Mutating an antibody against dihydrofolate reductase

The target is dihydrofolate reductase from Bacillota: MKNLYMIVAMTEKTRAIGKNNDMLYHLPEDLKYFKQTTQGHTIVIGYNTYMSFPKRPLPNRKNIVLTRKNRVIEGVEILHSIEEVLDYAKVHSEEQIFICGGDTIYEQFMPYVSKLYLTVIEEETPVEAEAFFPEVDTDVWKKTEENPSKEWNGTTPNYTFTVWEKR

The starting antibody Fv, numbered sequentially along each chain, is: VH: EVQLQQSGAELVRPGALVKLSCKASGFNISSHYLHWVKQRPEQGLELIGWIRPSTRKIIYDPKFQDKASITADTSSNTAYLQLSSLTSEDTAVYYCARLAMFGALYWGQGTTLTVSS VL: DIKMTQSPSSMSASLGESVTITCKASRDISSALSWYQQKPWKSPKTLIYYADDLADGVPSRFSGSGSGQDYSLTISSLESDDTATYYCLQDYKLIFTFGSGTKLELK

This is the structural model for those sequences.
Amino acid sequence: MKNLYMIVAMTEKTRAIGKNNDMLYHLPEDLKYFKQTTQGHTIVIGYNTYMSFPKRPLPNRKNIVLTRKNRVIEGVEILHSIEEVLDYAKVHSEEQIFICGGDTIYEQFMPYVSKLYLTVIEEETPVEAEAFFPEVDTDVWKKTEENPSKEWNGTTPNYTFTVWEKR
Amino acid sequence: EVQLQQSGAELVRPGALVKLSCKASGFNISSHYLHWVKQRPEQGLELIGWIRPSTRKIIYDPKFQDKASITADTSSNTAYLQLSSLTSEDTAVYYCARLAMFGALYWGQGTTLTVSS
Amino acid sequence: DIKMTQSPSSMSASLGESVTITCKASRDISSALSWYQQKPWKSPKTLIYYADDLADGVPSRFSGSGSGQDYSLTISSLESDDTATYYCLQDYKLIFTFGSGTKLELK
Repeated sequence: MKNLYMIVAMTEKTRAIGKNNDMLYHLPEDLKYFKQTTQGHTIVIGYNTYMSFPKRPLPNRKNIVLTRKNRVIEGVEILHSIEEVLDYAKVHSEEQIFICGGDTIYEQFMPYVSKLYLTVIEEETPVEAEAFFPEVDTDVWKKTEENPSKEWNGTTPNYTFTVWEKR
Repeated sequence: EVQLQQSGAELVRPGALVKLSCKASGFNISSHYLHWVKQRPEQGLELIGWIRPSTRKIIYDPKFQDKASITADTSSNTAYLQLSSLTSEDTAVYYCARLAMFGALYWGQGTTLTVSS
Repeated sequence: DIKMTQSPSSMSASLGESVTITCKASRDISSALSWYQQKPWKSPKTLIYYADDLADGVPSRFSGSGSGQDYSLTISSLESDDTATYYCLQDYKLIFTFGSGTKLELK
């Protein structure tokens, strides 16, 4: 799907990610990057990840919540399956659609997305984590952008903004 | 619902040791930054330090390095602040706070500590 | 260490007026700034996070702005419930630093 993307921050060595109400690291420049990258576009979020946001829905972008349960959330479109998200993407081919997690959602959408926005966190000692981003097969995916964070803040690991596209 | 329930008020003598608690509900503390903040009467807010159990990292503001000890018990979902060698300058309200996505803080209700002879 | 300079230290204003409180960071903090309201005997309440994002349940008469080193909180159409002390906080570093606070009183 040309208009279906993923966006995530993960650790370099283990591909660890946050789960539910969890961030692995507080990375202010990555939070700014996420806001700027997805603003004005559509996001697709698992229910538990959506409920972790301090403000719901996230402003200035269309929020789609993916859940198997019958739920009604004011101001939010509910979809119940991958197939419904793929159908949405086909009908709205002019929209850019960002898959924002959690972990099972990243794994399920990997075959269908055309672009990965990966913030890669360099850590010396792997963090304990419960959730991981799928393996990025470099025979399939090519890194097309690589921008190190511009400021070291002294309390968090260094990280790099990367963009990947299918070969 | 995210909540941080702190232990009750303490009245202690100078030179004593006290351990304050902060029990979380609605989230698992192991995967979050938990901060401790001091507010003396009629004064502003000062960070004491923070803990992130999933990375096993604990950091203190240098002013509190020899005063405070921050710990967590993930099995009881509770963070702790221990203060030693108490003086009248330690009389304050102590808050725990959870750092949420995008930098928002969720605050506990605070614990009043009074150090009096 | 990031120093936050908040002004004014106190102010008085009338119902229905607009007021602006400022915070200046000693360095660029990339919009990693939040605003808190604290009433006597209560814990701080989040108003604004990430410089200009309104927290859930906060009235739209509160707004934040700024970038780099310079940030503002504006309260329009003041109500009696707005009597409180207001603090900014930088979270660019996890060793947080707070502004000294602004005590707002209604005439």

Nothing here is measured; all structures and outcomes are computed predictions.

Is binding increased, decreased or unchanged with isoleucine in place of heavy Tyr33 and phenylalanine in place of light Tyr49?

Prediction: Decreased. The mutations remove an aromatic ring from CDR-H1 and a hydroxyl from the light framework. Neither the starting design nor the mutant is placed reliably on the target, so contacts cannot explain the result. The starting design remains the template, the best design so far and the basis for the next mutant.

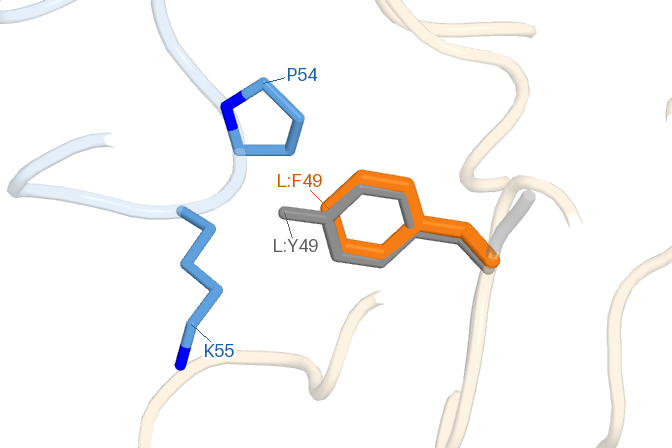
Phenylalanine in place of light Tyr49, with target Pro54 and Lys55; the old side chain is gray, the new one orange and target residues blue. The close-ups each come from a single predicted structure, whose polar contacts are dashed; some don't hold up in repeat predictions, and the text doesn't count them.

What's the binding outcome of arginine in place of heavy Met101?

Prediction: A reduction. A flexible hydrophobic side chain in CDR-H3 becomes positively charged. The antibody's placement is still uncertain, which leaves the cause open, and methionine stays.

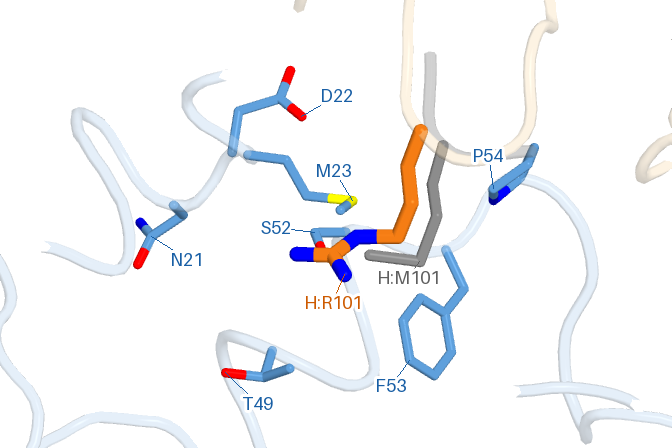
Arginine in place of heavy Met101, with target residues including Asp22, Met23, Phe53 and Pro54.

Is the mutant with serine in place of heavy Gly26, valine in place of heavy Tyr33 and phenylalanine in place of light Leu94 a gain, a loss or neutral for binding?

Prediction: Loss. These changes to CDR-H1 and CDR-L3 yield no dependable contacts and are dropped. Both mutants that replace heavy Tyr33 fare worse, though neither tests that position alone.

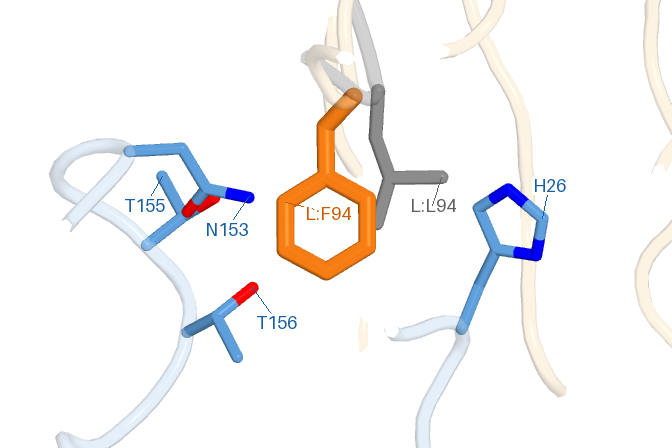
Phenylalanine in place of light Leu94, with target His26, Asn153, Thr155 and Thr156.

Does binding increase, decrease or stay unchanged with glutamate in place of heavy Thr55 and arginine in place of heavy Gly103?

Prediction: Decreased. CDR-H2 gains a negative charge and CDR-H3 a bulky positive one. With no settled binding mode before or after, neither can be singled out, and the template stands.

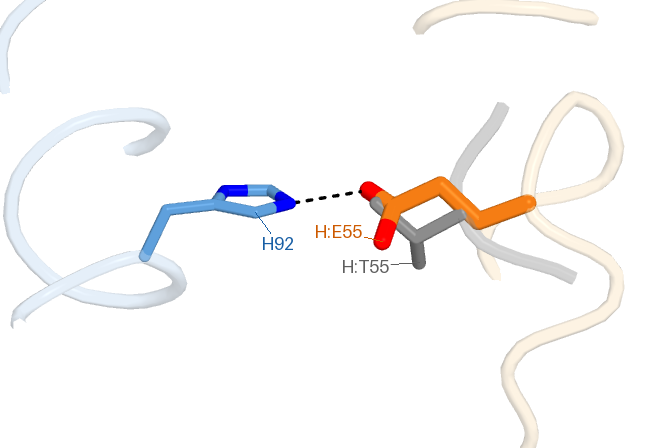
Glutamate in place of heavy Thr55, with target His92 and the old binder laid onto the new pose.

What happens to binding with leucine in place of heavy Thr55?

Prediction: An improvement. The antibody now takes up a well-defined position, with this CDR-H2 leucine resting against target Tyr25 and Val127. Leucine is longer and less polar than threonine, and probably anchors the loop on that hydrophobic patch. This mutant becomes the template.

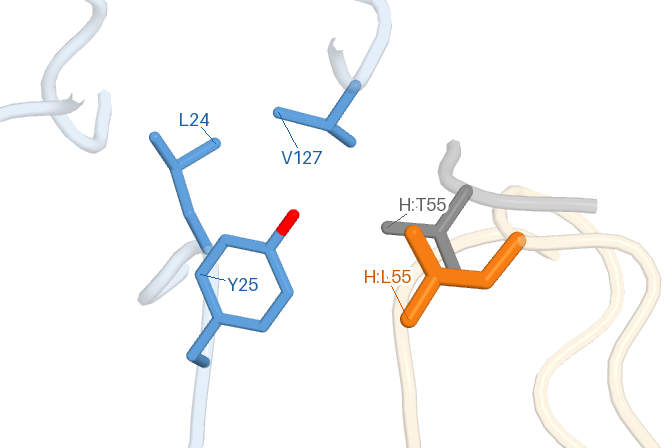
Leucine in place of heavy Thr55, with target Leu24, Tyr25 and Val127.

Would you label isoleucine in place of heavy Leu55, together with valine in place of light Tyr92, as gain, loss or neutral?

Prediction: Loss, and a large one. In the template, heavy Leu55 meets target Tyr25 and Val127, while light Tyr92 in CDR-L3 lies against target Glu29 and hydrogen-bonds to it. The mutant no longer docks convincingly. Valine cannot supply that hydrogen bond, and isoleucine branches closer to the backbone than leucine, so either could be responsible. Neither is kept.

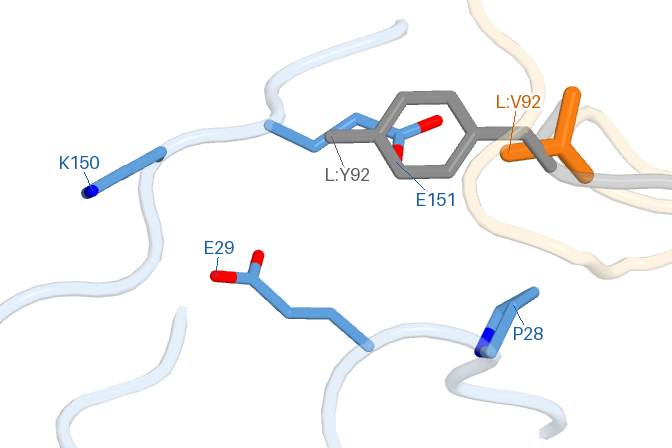
Valine in place of light Tyr92, with target Pro28, Glu29, Lys150 and Glu151.

How would you classify binding with isoleucine in place of heavy Gly103: increased, decreased or unchanged?

Prediction: Greatly decreased. This CDR-H3 glycine only grazes target His26, yet replacing it leaves the antibody's position uncertain. There may be no room for a side chain, or the loop may need glycine's backbone freedom. Glycine stays.

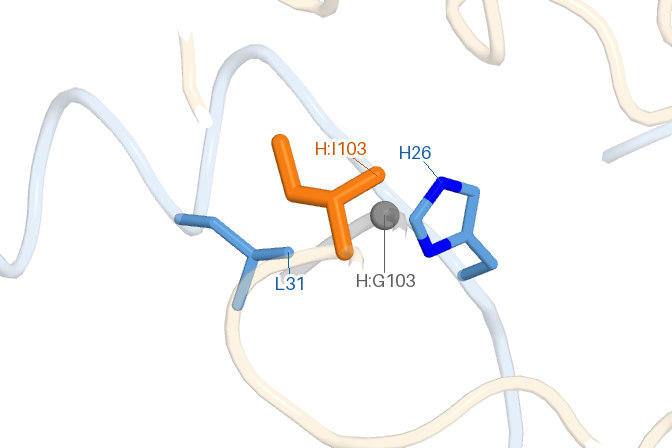
Isoleucine in place of heavy Gly103, with target His26 and Leu31.

What's the binding outcome of isoleucine in place of heavy Pro53, glutamine in place of heavy Lys57 and glutamate in place of light Asp52?

Prediction: An improvement. The mutated residues' own contacts do not explain it. In CDR-H2, position 53 has no consistent partner either way, and Gln57 only brushes target Thr155, much as lysine does. In CDR-L2, position 52 loses its salt bridge to target Lys35.

Elsewhere, heavy Ser31 now lies against target Asp22, heavy Arg52 forms a salt bridge with the same residue, and heavy Tyr33 hydrogen-bonds to the backbone of target His26. Removing proline may let the heavy loops settle differently, but that mutation is not tested alone. All three enter the template.

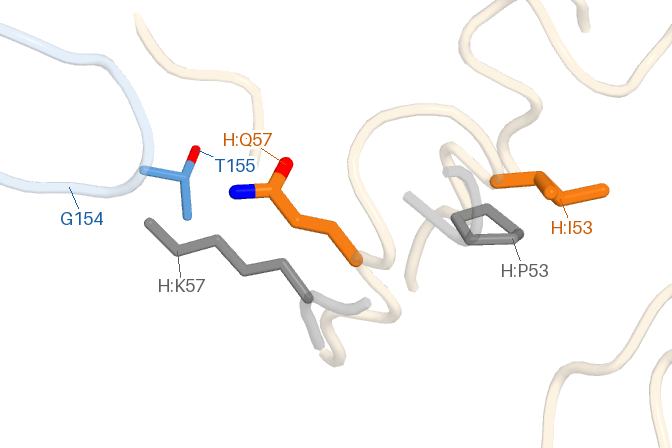
Glutamine in place of heavy Lys57 and isoleucine in place of heavy Pro53, with target Gly154 and Thr155.

Is glycine in place of light Ala32 a gain, a loss or neutral for binding?

Prediction: Loss. This CDR-L1 alanine sits against target Pro28, a contact that glycine gives up. Other bonds appear, from heavy Ser54 to target Glu128 and from light Asp56 to target Pro54 and Arg56, but they apparently do not make up for the missing methyl group or a looser loop. Alanine is retained.

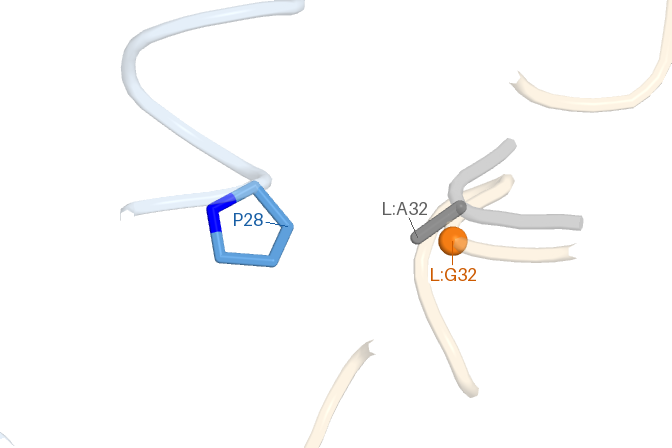
Glycine in place of light Ala32, with target Pro28.

Does lysine in place of heavy Gly103 leave binding increased, decreased or unchanged?

Prediction: Greatly decreased. Glycine's glancing contact with target His26 gives way to a complex with no reliable arrangement. A flexible, charged side chain thus fails as the branched, hydrophobic one does, suggesting that space or backbone shape matters more here than polarity. The template keeps glycine.

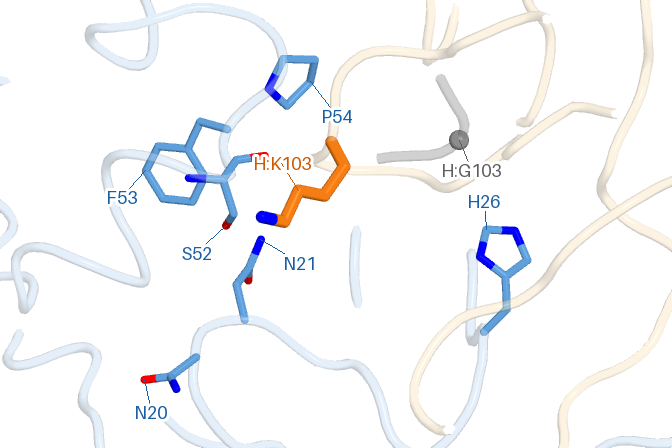
Lysine in place of heavy Gly103, laid onto the template's pose, with target residues including Asn21, His26, Phe53 and Pro54.

How does binding respond to arginine in place of both heavy Ser30 and heavy Ser31, with aspartate in place of light Ser31?

Prediction: An improvement. Of the three serines, only heavy Ser31 has a regular partner, target Asp22. Each replacement forms a salt bridge: heavy Arg30 and Arg31 in CDR-H1 reach target Glu128 and Glu130 respectively, and light Asp31 in CDR-L1 pairs with target Lys32.

Heavy His32 also gains a hydrogen bond to target Asp22, and the backbone of light Leu54 gains one to target Lys55, while heavy Arg52 loses its bridge to target Asp22. Matching the local charges probably drives the gain, though each mutation's share is unknown. All three are carried forward.

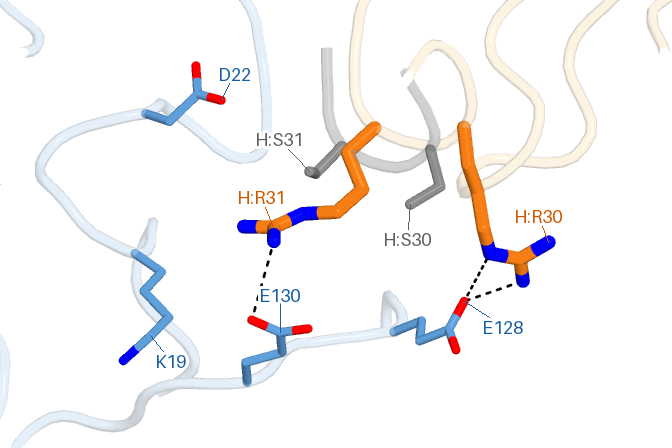
Arginines in place of heavy Ser30 and Ser31, with target Lys19, Asp22, Glu128 and Glu130.

Which label fits valine in place of light Leu54: gain, loss or neutral?

Prediction: Neutral. The backbone hydrogen bond from this CDR-L2 position to target Lys55 fades to a faint contact, which suggests that the bond contributes little. The template retains leucine.

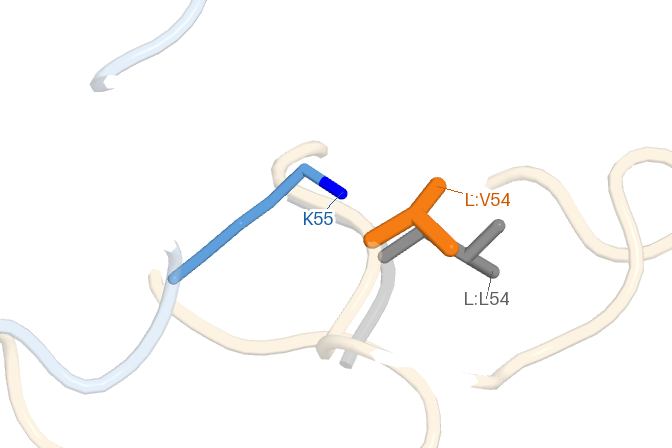
Valine in place of light Leu54, with target Lys55.

Is binding increased, decreased or unchanged by lysine in place of heavy Arg52 and aspartate in place of light Leu94?

Prediction: Increased. In CDR-H2, arginine hydrogen-bonds to the backbone of target Leu24, whereas lysine reaches that of target Met23 too. In CDR-L3, leucine's contact with target His26 is exchanged for aspartate's hydrogen bonds to the side chain and backbone of target Thr155.

Heavy Ile59 takes over from heavy Trp50 against target Thr155, light Lys93 bonds to the backbone of target Trp152, and heavy His32 loses its bond to target Asp22. The added polar contacts plausibly suit these target loops, and the two mutations join the template as a pair.

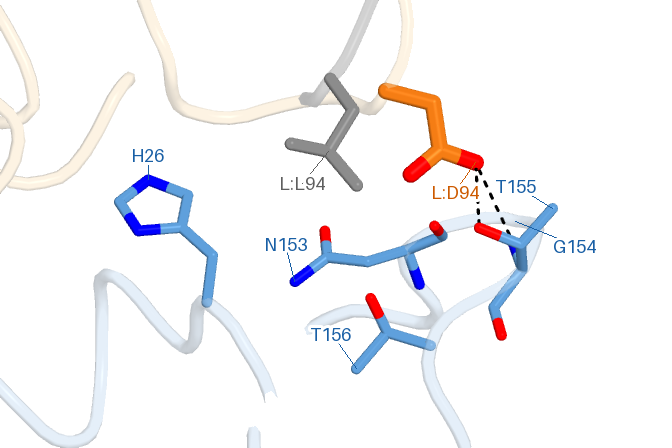
Aspartate in place of light Leu94, with target His26 and Asn153 through Thr156.

What's the binding outcome of arginine in place of heavy Lys52, alanine in place of heavy Leu99 and valine in place of heavy Phe102?

Prediction: A large reduction. In the template's CDR-H3, Leu99 leans on target His26, and Phe102 nestles among target Leu31, Phe34, Phe53, Pro54 and Leu58. The mutant cannot be placed with confidence. Earlier templates dock with heavy Arg52, so shrinking the two hydrophobic side chains is a likelier cause than losing lysine's bonds to the target backbone. All three mutations are discarded.

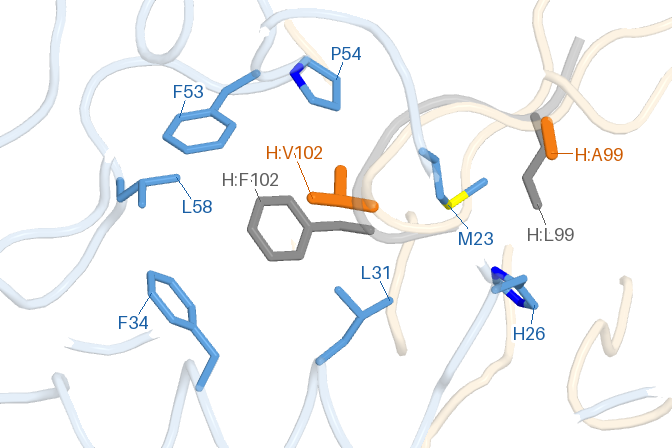
Valine in place of heavy Phe102 and alanine in place of heavy Leu99, with target residues including His26, Leu31, Phe34, Phe53 and Leu58.

Does threonine in place of heavy Ala100 count as gain, loss or neutral for binding?

Prediction: Gain. Alanine at this CDR-H3 position makes no lasting contact, while the slightly larger threonine reaches target Pro54. Light Asp56 also gains a salt bridge to target Lys55. These additions seem to outweigh the lost packing of heavy Arg30 against target Glu128 and heavy Phe102 against target Leu31, and the lost bond from heavy Lys52 to target Leu24. Threonine is kept.

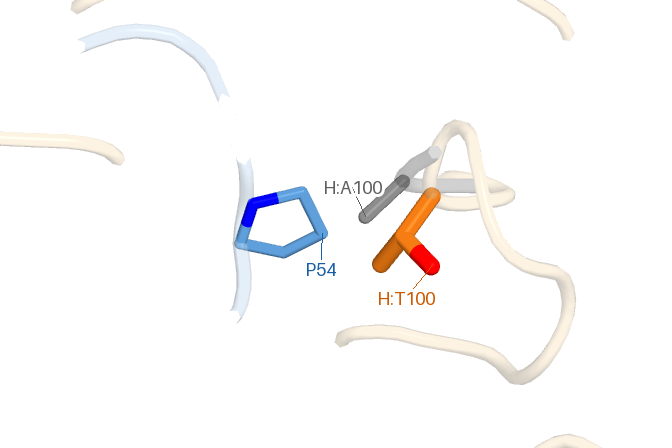
Threonine in place of heavy Ala100, with target Pro54.

This mutant is the best design overall, with a confidently modelled interface and far better predicted binding than the starting antibody: VH: EVQLQQSGAELVRPGALVKLSCKASGFNIRRHYLHWVKQRPEQGLELIGWIKISLRQIIYDPKFQDKASITADTSSNTAYLQLSSLTSEDTAVYYCARLTMFGALYWGQGTTLTVSS VL: DIKMTQSPSSMSASLGESVTITCKASRDISDALSWYQQKPWKSPKTLIYYAEDLADGVPSRFSGSGSGQDYSLTISSLESDDTATYYCLQDYKDIFTFGSGTKLELK

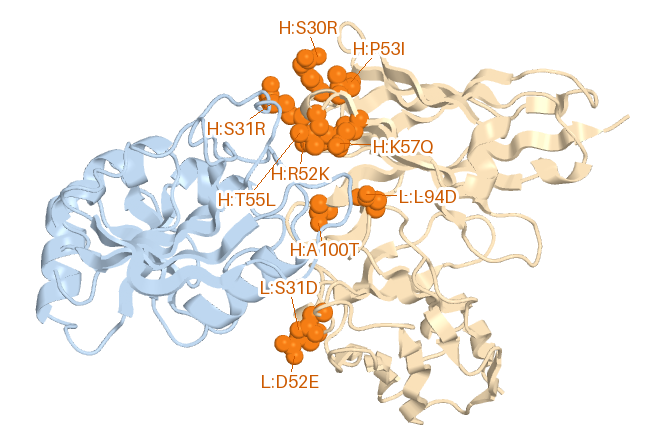
The whole final complex, with the target pale blue, the binder pale orange and side chains that differ from the start as orange spheres.

Against this target, the predictions favor hydrophobic anchors supported by matched charges. Heavy Leu55 covers target Tyr25 and Val127, and heavy Thr100 meets target Pro54; each helps as a single mutation. Heavy Leu99 beside target His26, and heavy Met101 and Phe102 on the patch around target Phe53, appear to need large nonpolar side chains. Tyrosines at heavy 33 and light 92 combine packing with hydrogen bonds to target His26 and Glu29 respectively.

Around these anchors, the favored design sets arginines at heavy 30 and 31 against target Asp22, Glu128 and Glu130, and acidic residues at light 31, 52, 53 and 56 against target Lys32, Lys35 and Lys55. Heavy Lys52 and light Asp94 supply hydrogen bonds to target Met23 and Thr155. The evidence for these choices comes from grouped mutations and modelled contacts, so it is less direct.

The predictions argue against a bulky residue at heavy Gly103, arginine at heavy Met101 and glycine at light Ala32. Less certainly, they also argue against trimming heavy Tyr33, Leu99 or Phe102, or light Tyr92.